Q: The target is a bacterial MoaD/ThiS family protein, and the binder is a nanobody.
Target sequence: MARVKVKTFSVIRDALGADVVEVEVESPGTVGSVLDALLLKYGTALKEKIWDPEAGEMAPFLMRLNDEIIRSKFDMDRSIQDGDQIAIIFPIGGG
Starting nanobody: QVQLQESGGGLVQAGGSLRLSCAASGNFVRNNGMGWYRQAPGKEREFVAAIALLGHTYYADSVKGRFTISRDNAKNTVYLQMNSLKPEDTAVYYCASDDLTYWGQGTQVTVSS

Backbone model:
């Protein structure tokens, strides 16, 4: 199991009511497995912000894995380790 | 309205295999995490397996290595491949959405010794 801290900002923090949450995922874990664990925990409130139901895929947004910027459309397979931090960053002004 | 319908249950000897299917209406499966639960007579319903929205899978310890959950978004269907079946796997198996709001009617699996 790997424990990952997930930082939330802006509309995600408001939707979840929390600045930081922790999730556990089975090893080996990925960014995608962390997001799946969050979606199970927060359900519709989170899904409405990060999922595109018409396309059946993730909405485009940025995240930070520790100090590295990563992207919802390309980087879900990135490995994570116990103690990693992920920040969910929504695009501002871009649509 | 969401409808979930399980199929594929039946009687099988210990050591055998079955594949359960859960067909959903519309695009429900591609837009939701899905899971399998089971209930044996006189016991509480218990978690078996889940496939989350992005495809990560989870299993109860009692079925790890023997059962595999998968989905086919084009067919709007979730599957449970059950191998190396044991008599203690005997139960009614239910598919459900991951928020536990929508449930199928159940399909009986009976494993004889």
């Amino acid at each position: 199991m790997a424990r990952v801290k997930v930082k939330t900002f802006s509309v995600i923090r408001d939707a979840l009511g929390a600045d930081v949450v922790e999730v556990e995922v089975e090893s080996p874990g990925t960014v995608g497995s962390v997001l799946d664990a969050l979606l199970l925990k927060y359900g519709t409130a989170l899904k409405e912000k990060i999922w595109d139901p018409e396309a059946g895929e993730m909405a485009p947004f940025l995240m930070r894995l520790n100090d590295e910027i990563i992207r919802s459309k390309f980087d879900m397979d990135r490995s994570i380790q116990d103690g990693d931090q992920i920040a969910i960053i929504f695009p501002i002004g871009g649509g | 309205q969401v409808q979930l319908q399980e199929s594929g249950g039946g009687l099988v000897q210990a050591g055998g295999s079955l594949r359960l299917s859960c067909a959903a209406s519309g695009n429900f499966v591609r837009n939701n995490g899905m899971g399998w639960y089971r209930q044996a007579p006189g016991k509480e319903r218990e978690f078996v397996a889940a496939i989350a929205l992005l495809g990560h899978t989870y299993y109860a310890d009692s079925v790890k290595g023997r059962f595999t959950i998968s989905r086919d978004n084009a067919k709007n269907t979730v599957y449970l491949q059950m191998n190396s079946l044991k008599p203690e796997d005997t139960a009614v198996y239910y598919c459900a959405s991951d928020d536990l709001t929508y449930w199928g009617q159940g399909t009986q699996v009976t494993v004889s010794s």
Everything said here about binding, structures and outcomes alike, is computed from structure predictions and has not been measured. Each chain is numbered sequentially from its first residue, and each variant is compared with the running best, which at first is the starting design. Please excuse the basic question, but what does Leu54 to His in CDR2 do to predicted affinity for the target?

A: It is predicted to reduce it by a large margin. In the starting design, Leu54 packs against the target's Gly32, Leu35, Asp36, Trp51 and Met58, and its backbone hydrogen-bonds to Asp36. With His54 the prediction no longer settles on a binding position. A likely reason is that histidine is more polar than leucine and suits this largely greasy pocket less well. The starting design remains the running best.

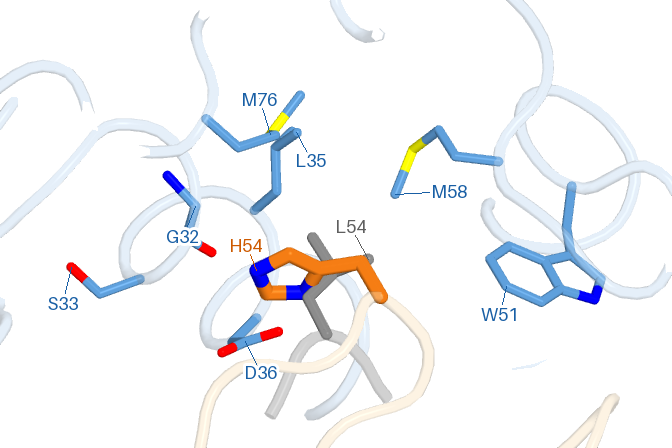
Binder residue 54 in the Leu54 to His variant, with the old side chain in gray, the new one in orange and target residues including Leu35, Asp36, Trp51 and Met58 in blue. These views use one predicted model apiece and draw its polar contacts as dashes; only those that persist from model to model count as bonds in the text.

Q: Characterise the predicted binding outcome of Asp98 to Asn, in CDR3.

A: Improved binding, by a plain margin. Asp98 packs on the target's Leu40, and Asn98 does the same. The new contact is next door, where the binder's Asp99 now hydrogen-bonds to the target's Thr44. Asparagine is close to aspartate in size but carries no charge, so one inference is that a neutral side chain sits more comfortably against a greasy leucine. Asn98 is carried forward in the new running best.

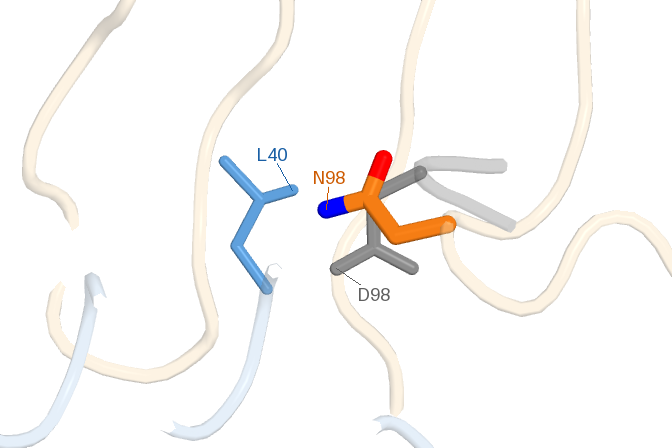
Binder residue 98 in the Asp98 to Asn variant, beside the target's Leu40.

Q: Would Asn98 to Phe, at that same CDR3 position, be considered an affinity-maturing change in the predictions?

A: No, it is expected to erode affinity. Asn98 rests on the target's Leu40, but with Phe98 the model finds no binding position it can trust. Phenylalanine is greasy, as Leu40 is, so polarity alone would not predict this. Its much greater bulk may be the problem. Asn98 stays in the running best.

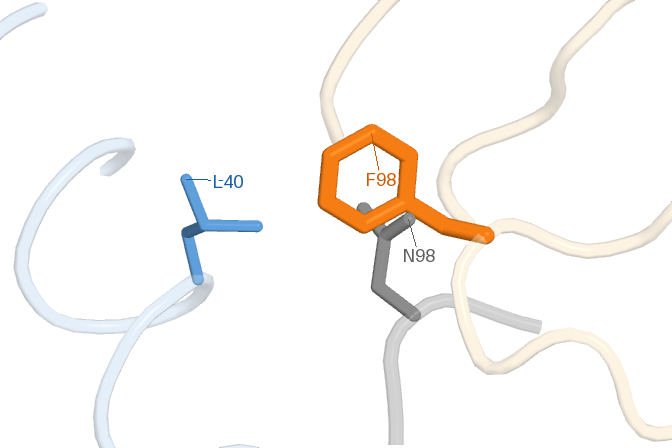
Binder residue 98 in the Asn98 to Phe variant, beside the target's Leu40.

Q: What happens to predicted binding if we go with Leu53 to Phe in CDR2?

A: It gets weaker, according to the model. Leu53 packs against the target's Leu39, Lys47 and Trp51, while its backbone hydrogen-bonds to Asp36. Phe53 keeps every one of those contacts, and the binder's Ala52 even picks up Leu40. The contacts therefore don't explain the loss. The larger aromatic ring may simply fit less well, but that is a guess. Leu53 stays.

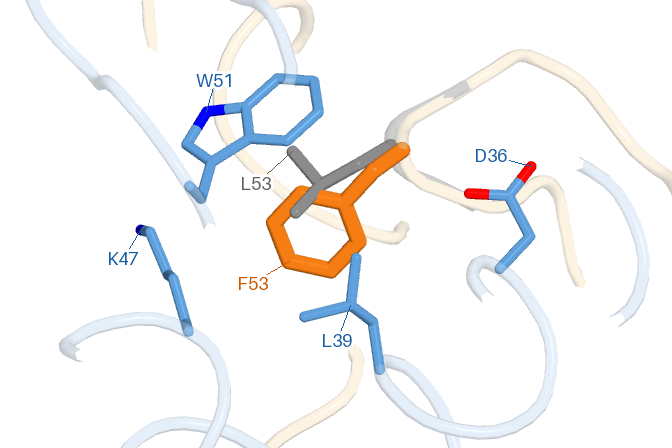
Binder residue 53 in the Leu53 to Phe variant, with the target's Asp36, Leu39, Lys47 and Trp51.

Q: Is it true that Asp99 to Ala in CDR3 would leave predicted binding to the target unaffected?

A: No, binding is predicted to drop. In the running best, Asp99 hydrogen-bonds to the target's Thr44. Ala99 has no polar group in its side chain to make that bond, and it holds no steady contact with the target. Losing the hydrogen bond is the simplest explanation, so Asp99 is retained.

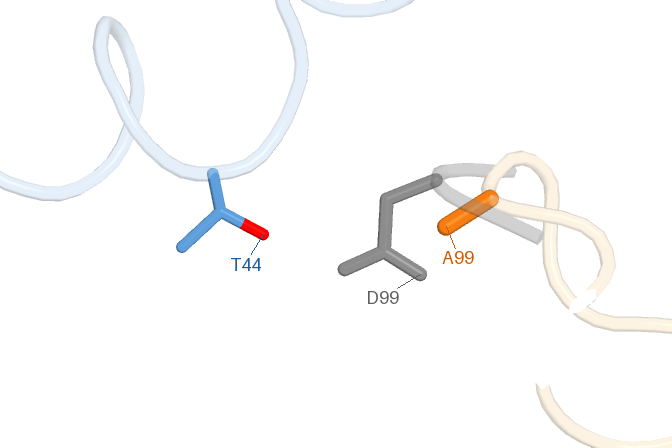
Binder residue 99 in the Asp99 to Ala variant, near the target's Thr44.

Q: Is Ala52 to Ile, in CDR2, tolerated without loss of predicted affinity?

A: Yes, it is tolerated, with predicted affinity about the same. Ala52 packs on the target's Asp36. Ile52 keeps that contact and reaches Leu40 as well, as a larger greasy side chain might. Meanwhile the neighbouring Leu54 of the binder loses its contact with Trp51. The gain and the loss may roughly cancel. With no predicted improvement, the running best keeps Ala52.

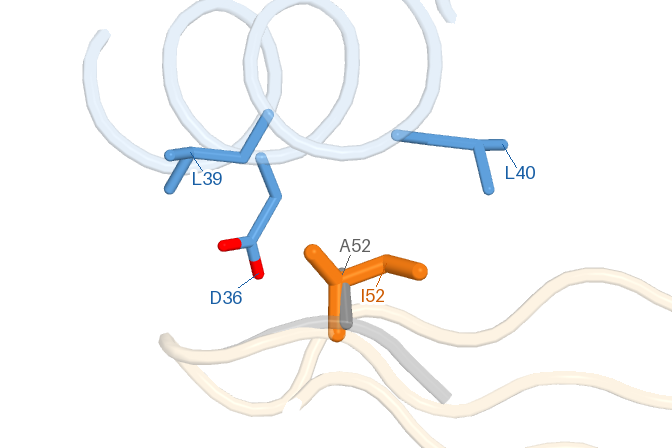
Binder residue 52 in the Ala52 to Ile variant, with the target's Asp36, Leu39 and Leu40.

Q: What does Asn31 to Leu, in CDR1, do to predicted affinity?

A: It is predicted to reduce it severely. Asn31 is busy: its side chain hydrogen-bonds to the target's Trp51 and to the backbone of Pro53, it packs on Pro53, and its own backbone hydrogen-bonds to Lys47. With Leu31 the predicted binding position is no longer reliable. Leucine's side chain cannot hydrogen-bond, which probably accounts for much of the damage. Asn31 stays.

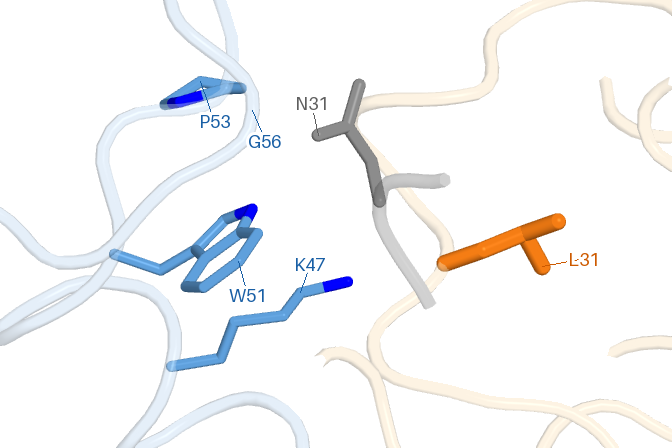
Binder residue 31 in the Asn31 to Leu variant, laid onto the earlier design's pose, with the target's Lys47, Trp51, Pro53 and Gly56.

Q: Back in CDR2, characterise the predicted binding outcome of Ala52 to Leu.

A: Impaired binding, in the model's estimate. Like isoleucine at this position, Leu52 keeps the contact with the target's Asp36 and adds Leu40. Here, though, the binder's Asp99 loses its hydrogen bond to Thr44. That loss may be what separates this variant from the isoleucine one, although the contacts don't show how residue 52 brings it about. Ala52 stays.

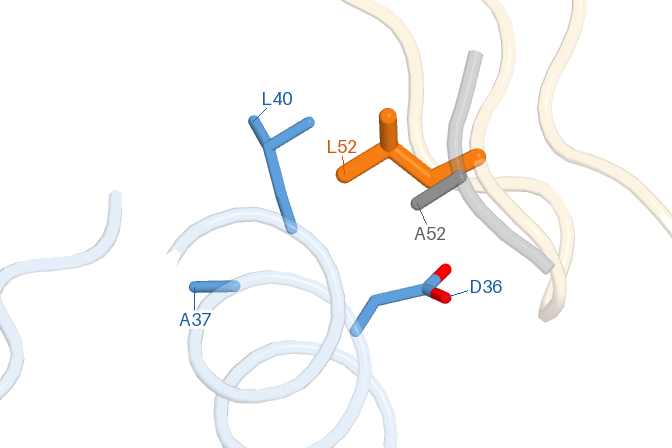
Binder residue 52 in the Ala52 to Leu variant, with the target's Asp36, Ala37 and Leu40.

Q: Would Tyr58 to Phe, in CDR2, count as an affinity-maturing change by prediction?

A: Yes, it is predicted to mature affinity, by a plain margin. Tyr58 packs only on the target's Leu40, whereas Phe58 packs on Asp36, Ala37 and Leu40. The substitution removes a single hydroxyl group, leaving a greasier ring that may settle more closely against Ala37 and Leu40. Phe58 joins Asn98 in the new running best.

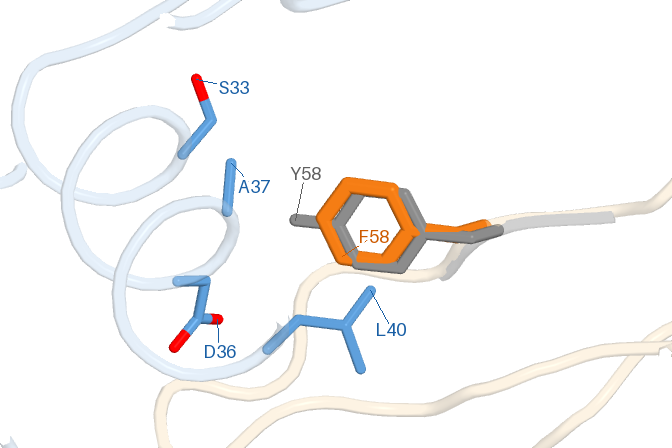
Binder residue 58 in the Tyr58 to Phe variant, with the target's Ser33, Asp36, Ala37 and Leu40.

Q: What happens to predicted binding if we go with His56 to Gln, also in CDR2?

A: It becomes much weaker in the predictions. In the running best, the His56 side chain hydrogen-bonds to Asp36 and to the backbone of Ser33, and the residue packs on Gly32, Ser33 and Asp36. Gln56 keeps the packing on Ser33 and Asp36 and the backbone hydrogen bond to Asp36, but loses both side-chain hydrogen bonds. Around it, the binder's Phe58 lets go of Asp36 and Ala37, while Leu54 gains Leu35. The lost hydrogen bonds are the likeliest cause. His56 stays.

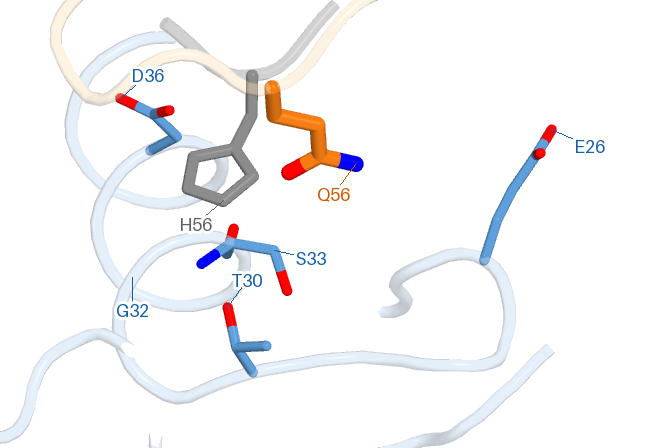
Binder residue 56 in the His56 to Gln variant, with target residues including Gly32, Ser33 and Asp36.

Q: Is it true that Asp99 to Ser, in CDR3, would leave predicted binding unaffected?

A: No, binding is expected to drop. Asp99 hydrogen-bonds to the target's Thr44, while Ser99 only grazes that residue. Serine is polar, but it is shorter than aspartate and uncharged, so it may not reach far enough to replace the bond. Asp99 stays.

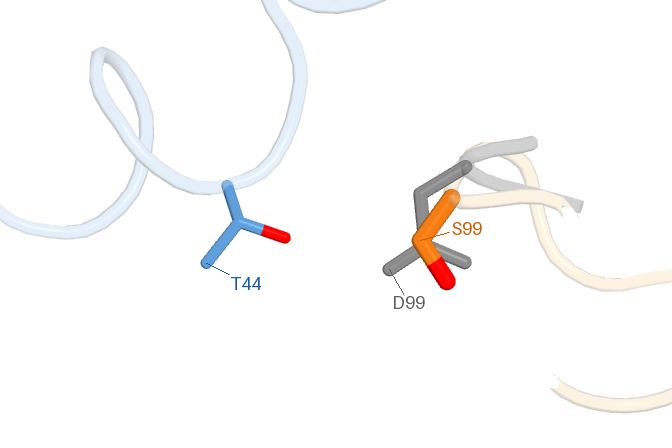
Binder residue 99 in the Asp99 to Ser variant, near the target's Thr44.

Q: Is Leu54 to Asp, in CDR2, tolerated without loss of predicted affinity?

A: No, a large loss of affinity is predicted. In the current running best, Leu54 packs on the target's Gly32, Asp36 and Met58, with its backbone hydrogen-bonded to Asp36. For Asp54 no dependable binding position emerges. The substitution swaps a greasy side chain for a negative charge close to the target's own acidic Asp36, and repulsion there is a reasonable inference. Leu54 stays.

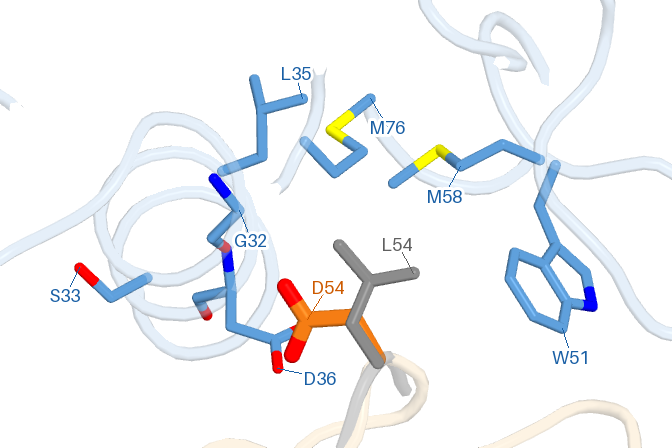
Binder residue 54 in the Leu54 to Asp variant, laid onto the earlier design's pose, with target residues including Gly32, Asp36 and Met58.

Q: What does Asn31 to Val, in CDR1, do to predicted affinity?

A: It is predicted to reduce it greatly. Asn31 still makes its side-chain hydrogen bonds to the target's Trp51 and the Pro53 backbone, along with its backbone bond to Lys47. With Val31 the model cannot place the binder with confidence. Valine, like leucine, has a greasy side chain that cannot hydrogen-bond, so the same inference applies. Asn31 stays.

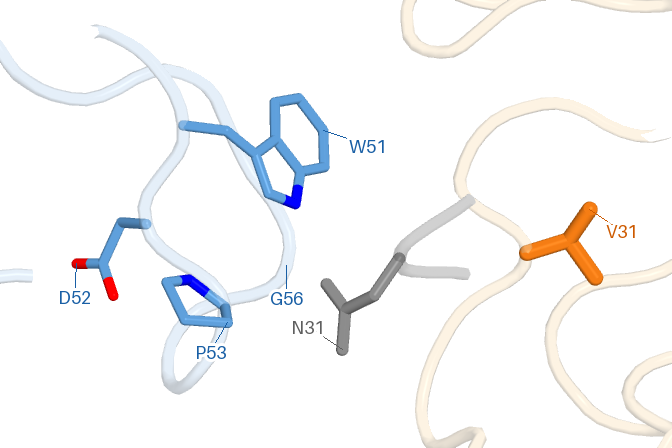
Binder residue 31 in the Asn31 to Val variant, laid onto the earlier design's pose, with the target's Trp51, Asp52, Pro53 and Gly56.

Q: Characterise the predicted binding outcome of Asn31 to Asp.

A: Essentially unchanged binding, as modelled. Asp31 keeps the backbone hydrogen bond to the target's Lys47 but loses the contacts with Trp51 and Pro53. The contacts alone would suggest a penalty, so they don't explain why none appears. Aspartate is at least polar and about the size of asparagine, which valine and leucine are not both. The running best keeps Asn31.

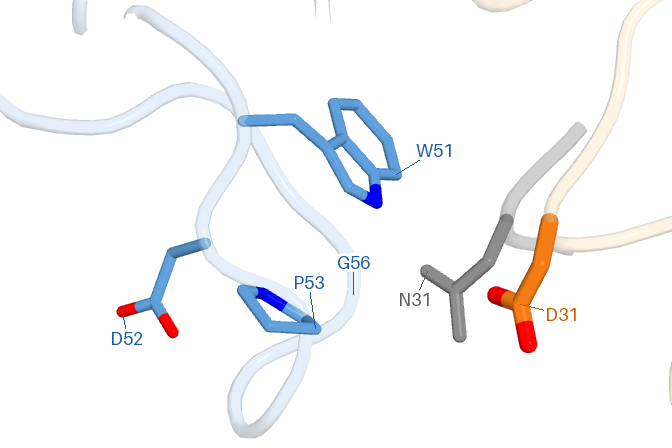
Binder residue 31 in the Asn31 to Asp variant, with the target's Trp51, Asp52, Pro53 and Gly56.

Q: Would Leu53 to Tyr, in CDR2, be considered affinity-maturing in the predictions?

A: No, it is predicted to erode affinity. As with phenylalanine, Tyr53 keeps the packing on the target's Leu39, Lys47 and Trp51 and the backbone hydrogen bond to Asp36, and the binder's Ala52 gains Leu40. Again the contacts don't account for the loss, though a bulky ring may be a poorer fit than leucine. Leu53 stays.

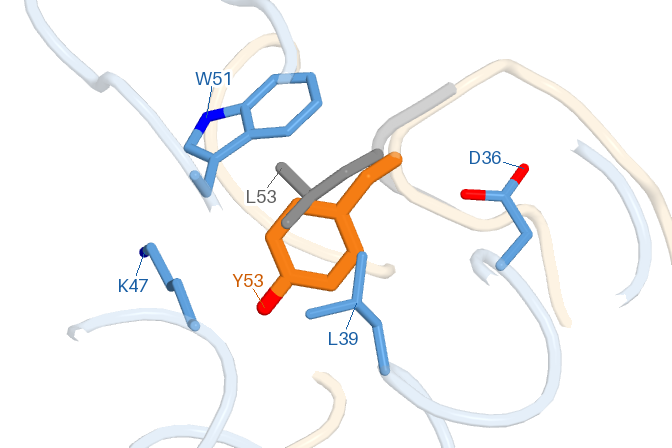
Binder residue 53 in the Leu53 to Tyr variant, with the target's Asp36, Leu39, Lys47 and Trp51.

Q: What happens to predicted binding if we go with Leu54 to Ala?

A: It gets far weaker, by the model's reckoning. Leu54 packs on the target's Gly32, Asp36 and Met58, but with Ala54 the predicted binding position becomes unreliable. Alanine is neither charged nor polar, so here the likely fault is size: it is too small to fill the space leucine occupies. Leu54 stays.

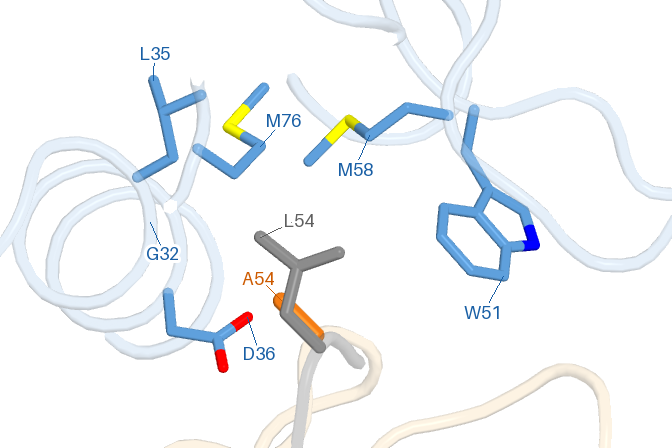
Binder residue 54 in the Leu54 to Ala variant, laid onto the earlier design's pose, with target residues including Gly32, Asp36, Trp51 and Met58.

Q: Is it true that Val29 to Leu, in CDR1, would leave predicted binding unaffected?

A: No, binding is predicted to rise, by a plain margin. Neither Val29 nor Leu29 holds a steady contact with the target. What changes is the neighbouring Arg30 of the binder, whose side chain now hydrogen-bonds to the backbone of Glu54. The slightly larger leucine may help to hold the loop in a favourable shape, but the contacts don't establish that. Leu29 joins Asn98 and Phe58 in the new running best.

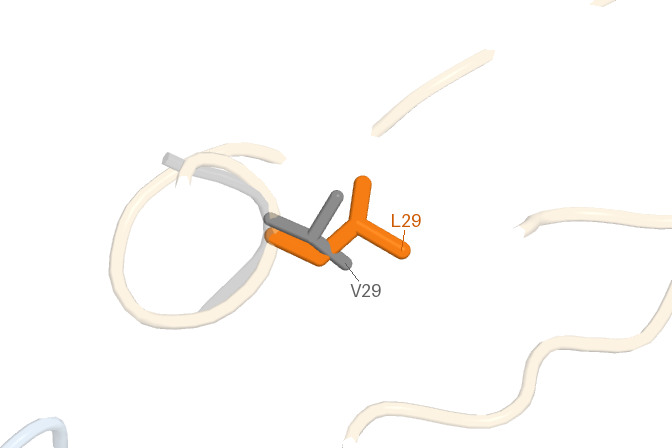
Binder residue 29 in the Val29 to Leu variant, with no target residue close enough to be drawn.

Q: Is Leu53 to Arg, in CDR2, tolerated without loss of predicted affinity?

A: No, affinity is predicted to fall sharply. Leu53 packs on the target's Leu39, Lys47 and Trp51, but Arg53 leaves the model without a trustworthy binding position. Arginine brings a positive charge to a spot beside the target's Lys47, which is also positive, so repulsion is a plausible reason. Leu53 stays.

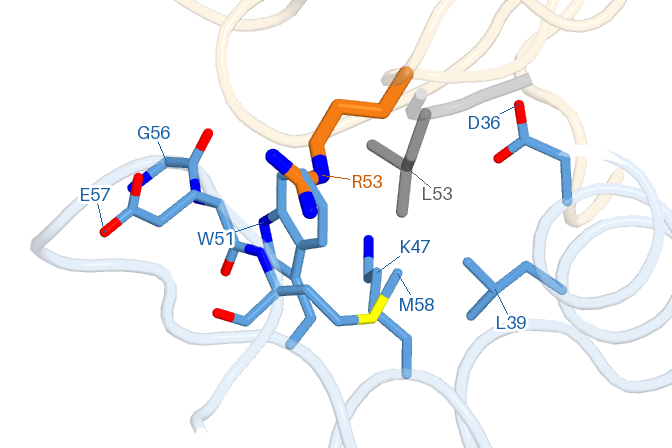
Binder residue 53 in the Leu53 to Arg variant, laid onto the earlier design's pose, with target residues including Asp36, Leu39, Lys47 and Trp51.

Q: What does Met34 to Val, in CDR1, do to predicted affinity?

A: It leaves it about the same, as far as the model can tell. Neither Met34 nor Val34 has a steady contact with the target, and no other contact changes. Both side chains are greasy, which may be all this position needs. The running best keeps Met34.

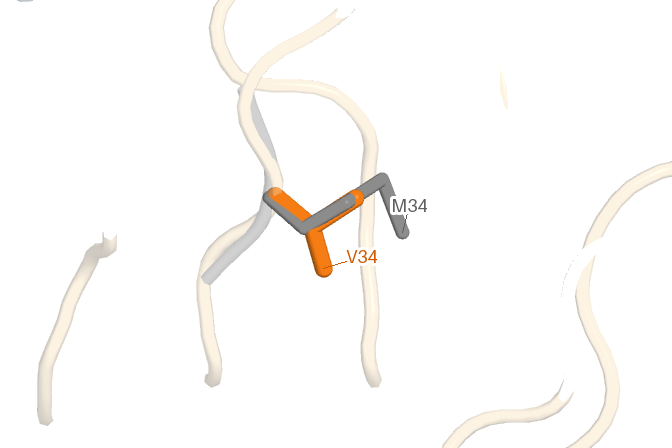
Binder residue 34 in the Met34 to Val variant, with no target residue close enough to be drawn.

Q: Which design stands as the overall best, and how does it compare with the start?

A: It is the starting nanobody with three substitutions: Val29 to Leu, Tyr58 to Phe and Asp98 to Asn. It is predicted to bind far better than the start, with a confidently modelled interface.
Final nanobody: QVQLQESGGGLVQAGGSLRLSCAASGNFLRNNGMGWYRQAPGKEREFVAAIALLGHTFYADSVKGRFTISRDNAKNTVYLQMNSLKPEDTAVYYCASNDLTYWGQGTQVTVSS

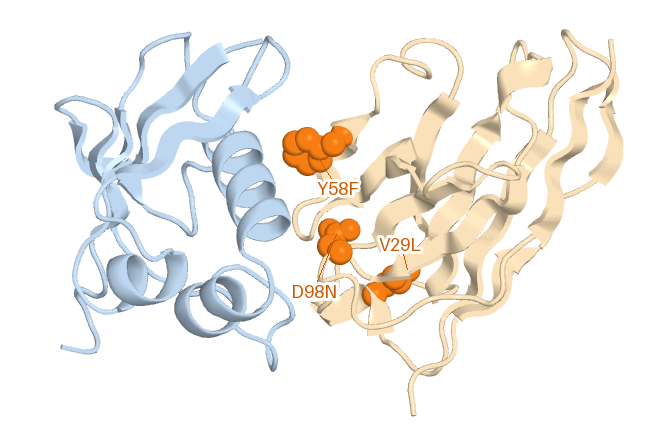
The whole final complex, with the target in pale blue, the binder in pale orange and the side chains that differ from the start as orange spheres.

Q: What, then, does this target want from a binder?

A: The predictions favor a greasy centre with well-placed polar contacts around it. In CDR2, position 54 carries much of the interface and wants leucine: histidine, aspartate and alanine are all predicted to be far worse. Position 53 also favors leucine, with aromatic rings costing some predicted affinity and arginine much more. Position 58 favors phenylalanine over tyrosine against the target's Ala37 and Leu40. Position 52 accepts alanine or isoleucine, but not leucine. At position 56, histidine is strongly favored over glutamine, probably for its hydrogen bonds to Asp36 and the Ser33 backbone.

In CDR1, position 31 needs a polar side chain of modest size. Asparagine and aspartate are predicted to be equivalent, while leucine and valine are to be avoided. Leucine is favored at 29 for reasons the contacts leave open, and 34 accepts methionine or valine.

In CDR3, position 98 favors the small, neutral asparagine over aspartate or bulky phenylalanine. Position 99 favors aspartate, which can hydrogen-bond to Thr44, over alanine or serine.

Some contacts were never tested by substitution, including the hydrogen bond from the binder's Asn32 to Lys47 and the salt bridge from its Lys64 to Glu26. Keeping them is sensible, but their worth is unknown. Above all, the predictions advise against putting charge or lost bulk at the leucine positions, and against greasy side chains where Asn31 makes its hydrogen bonds.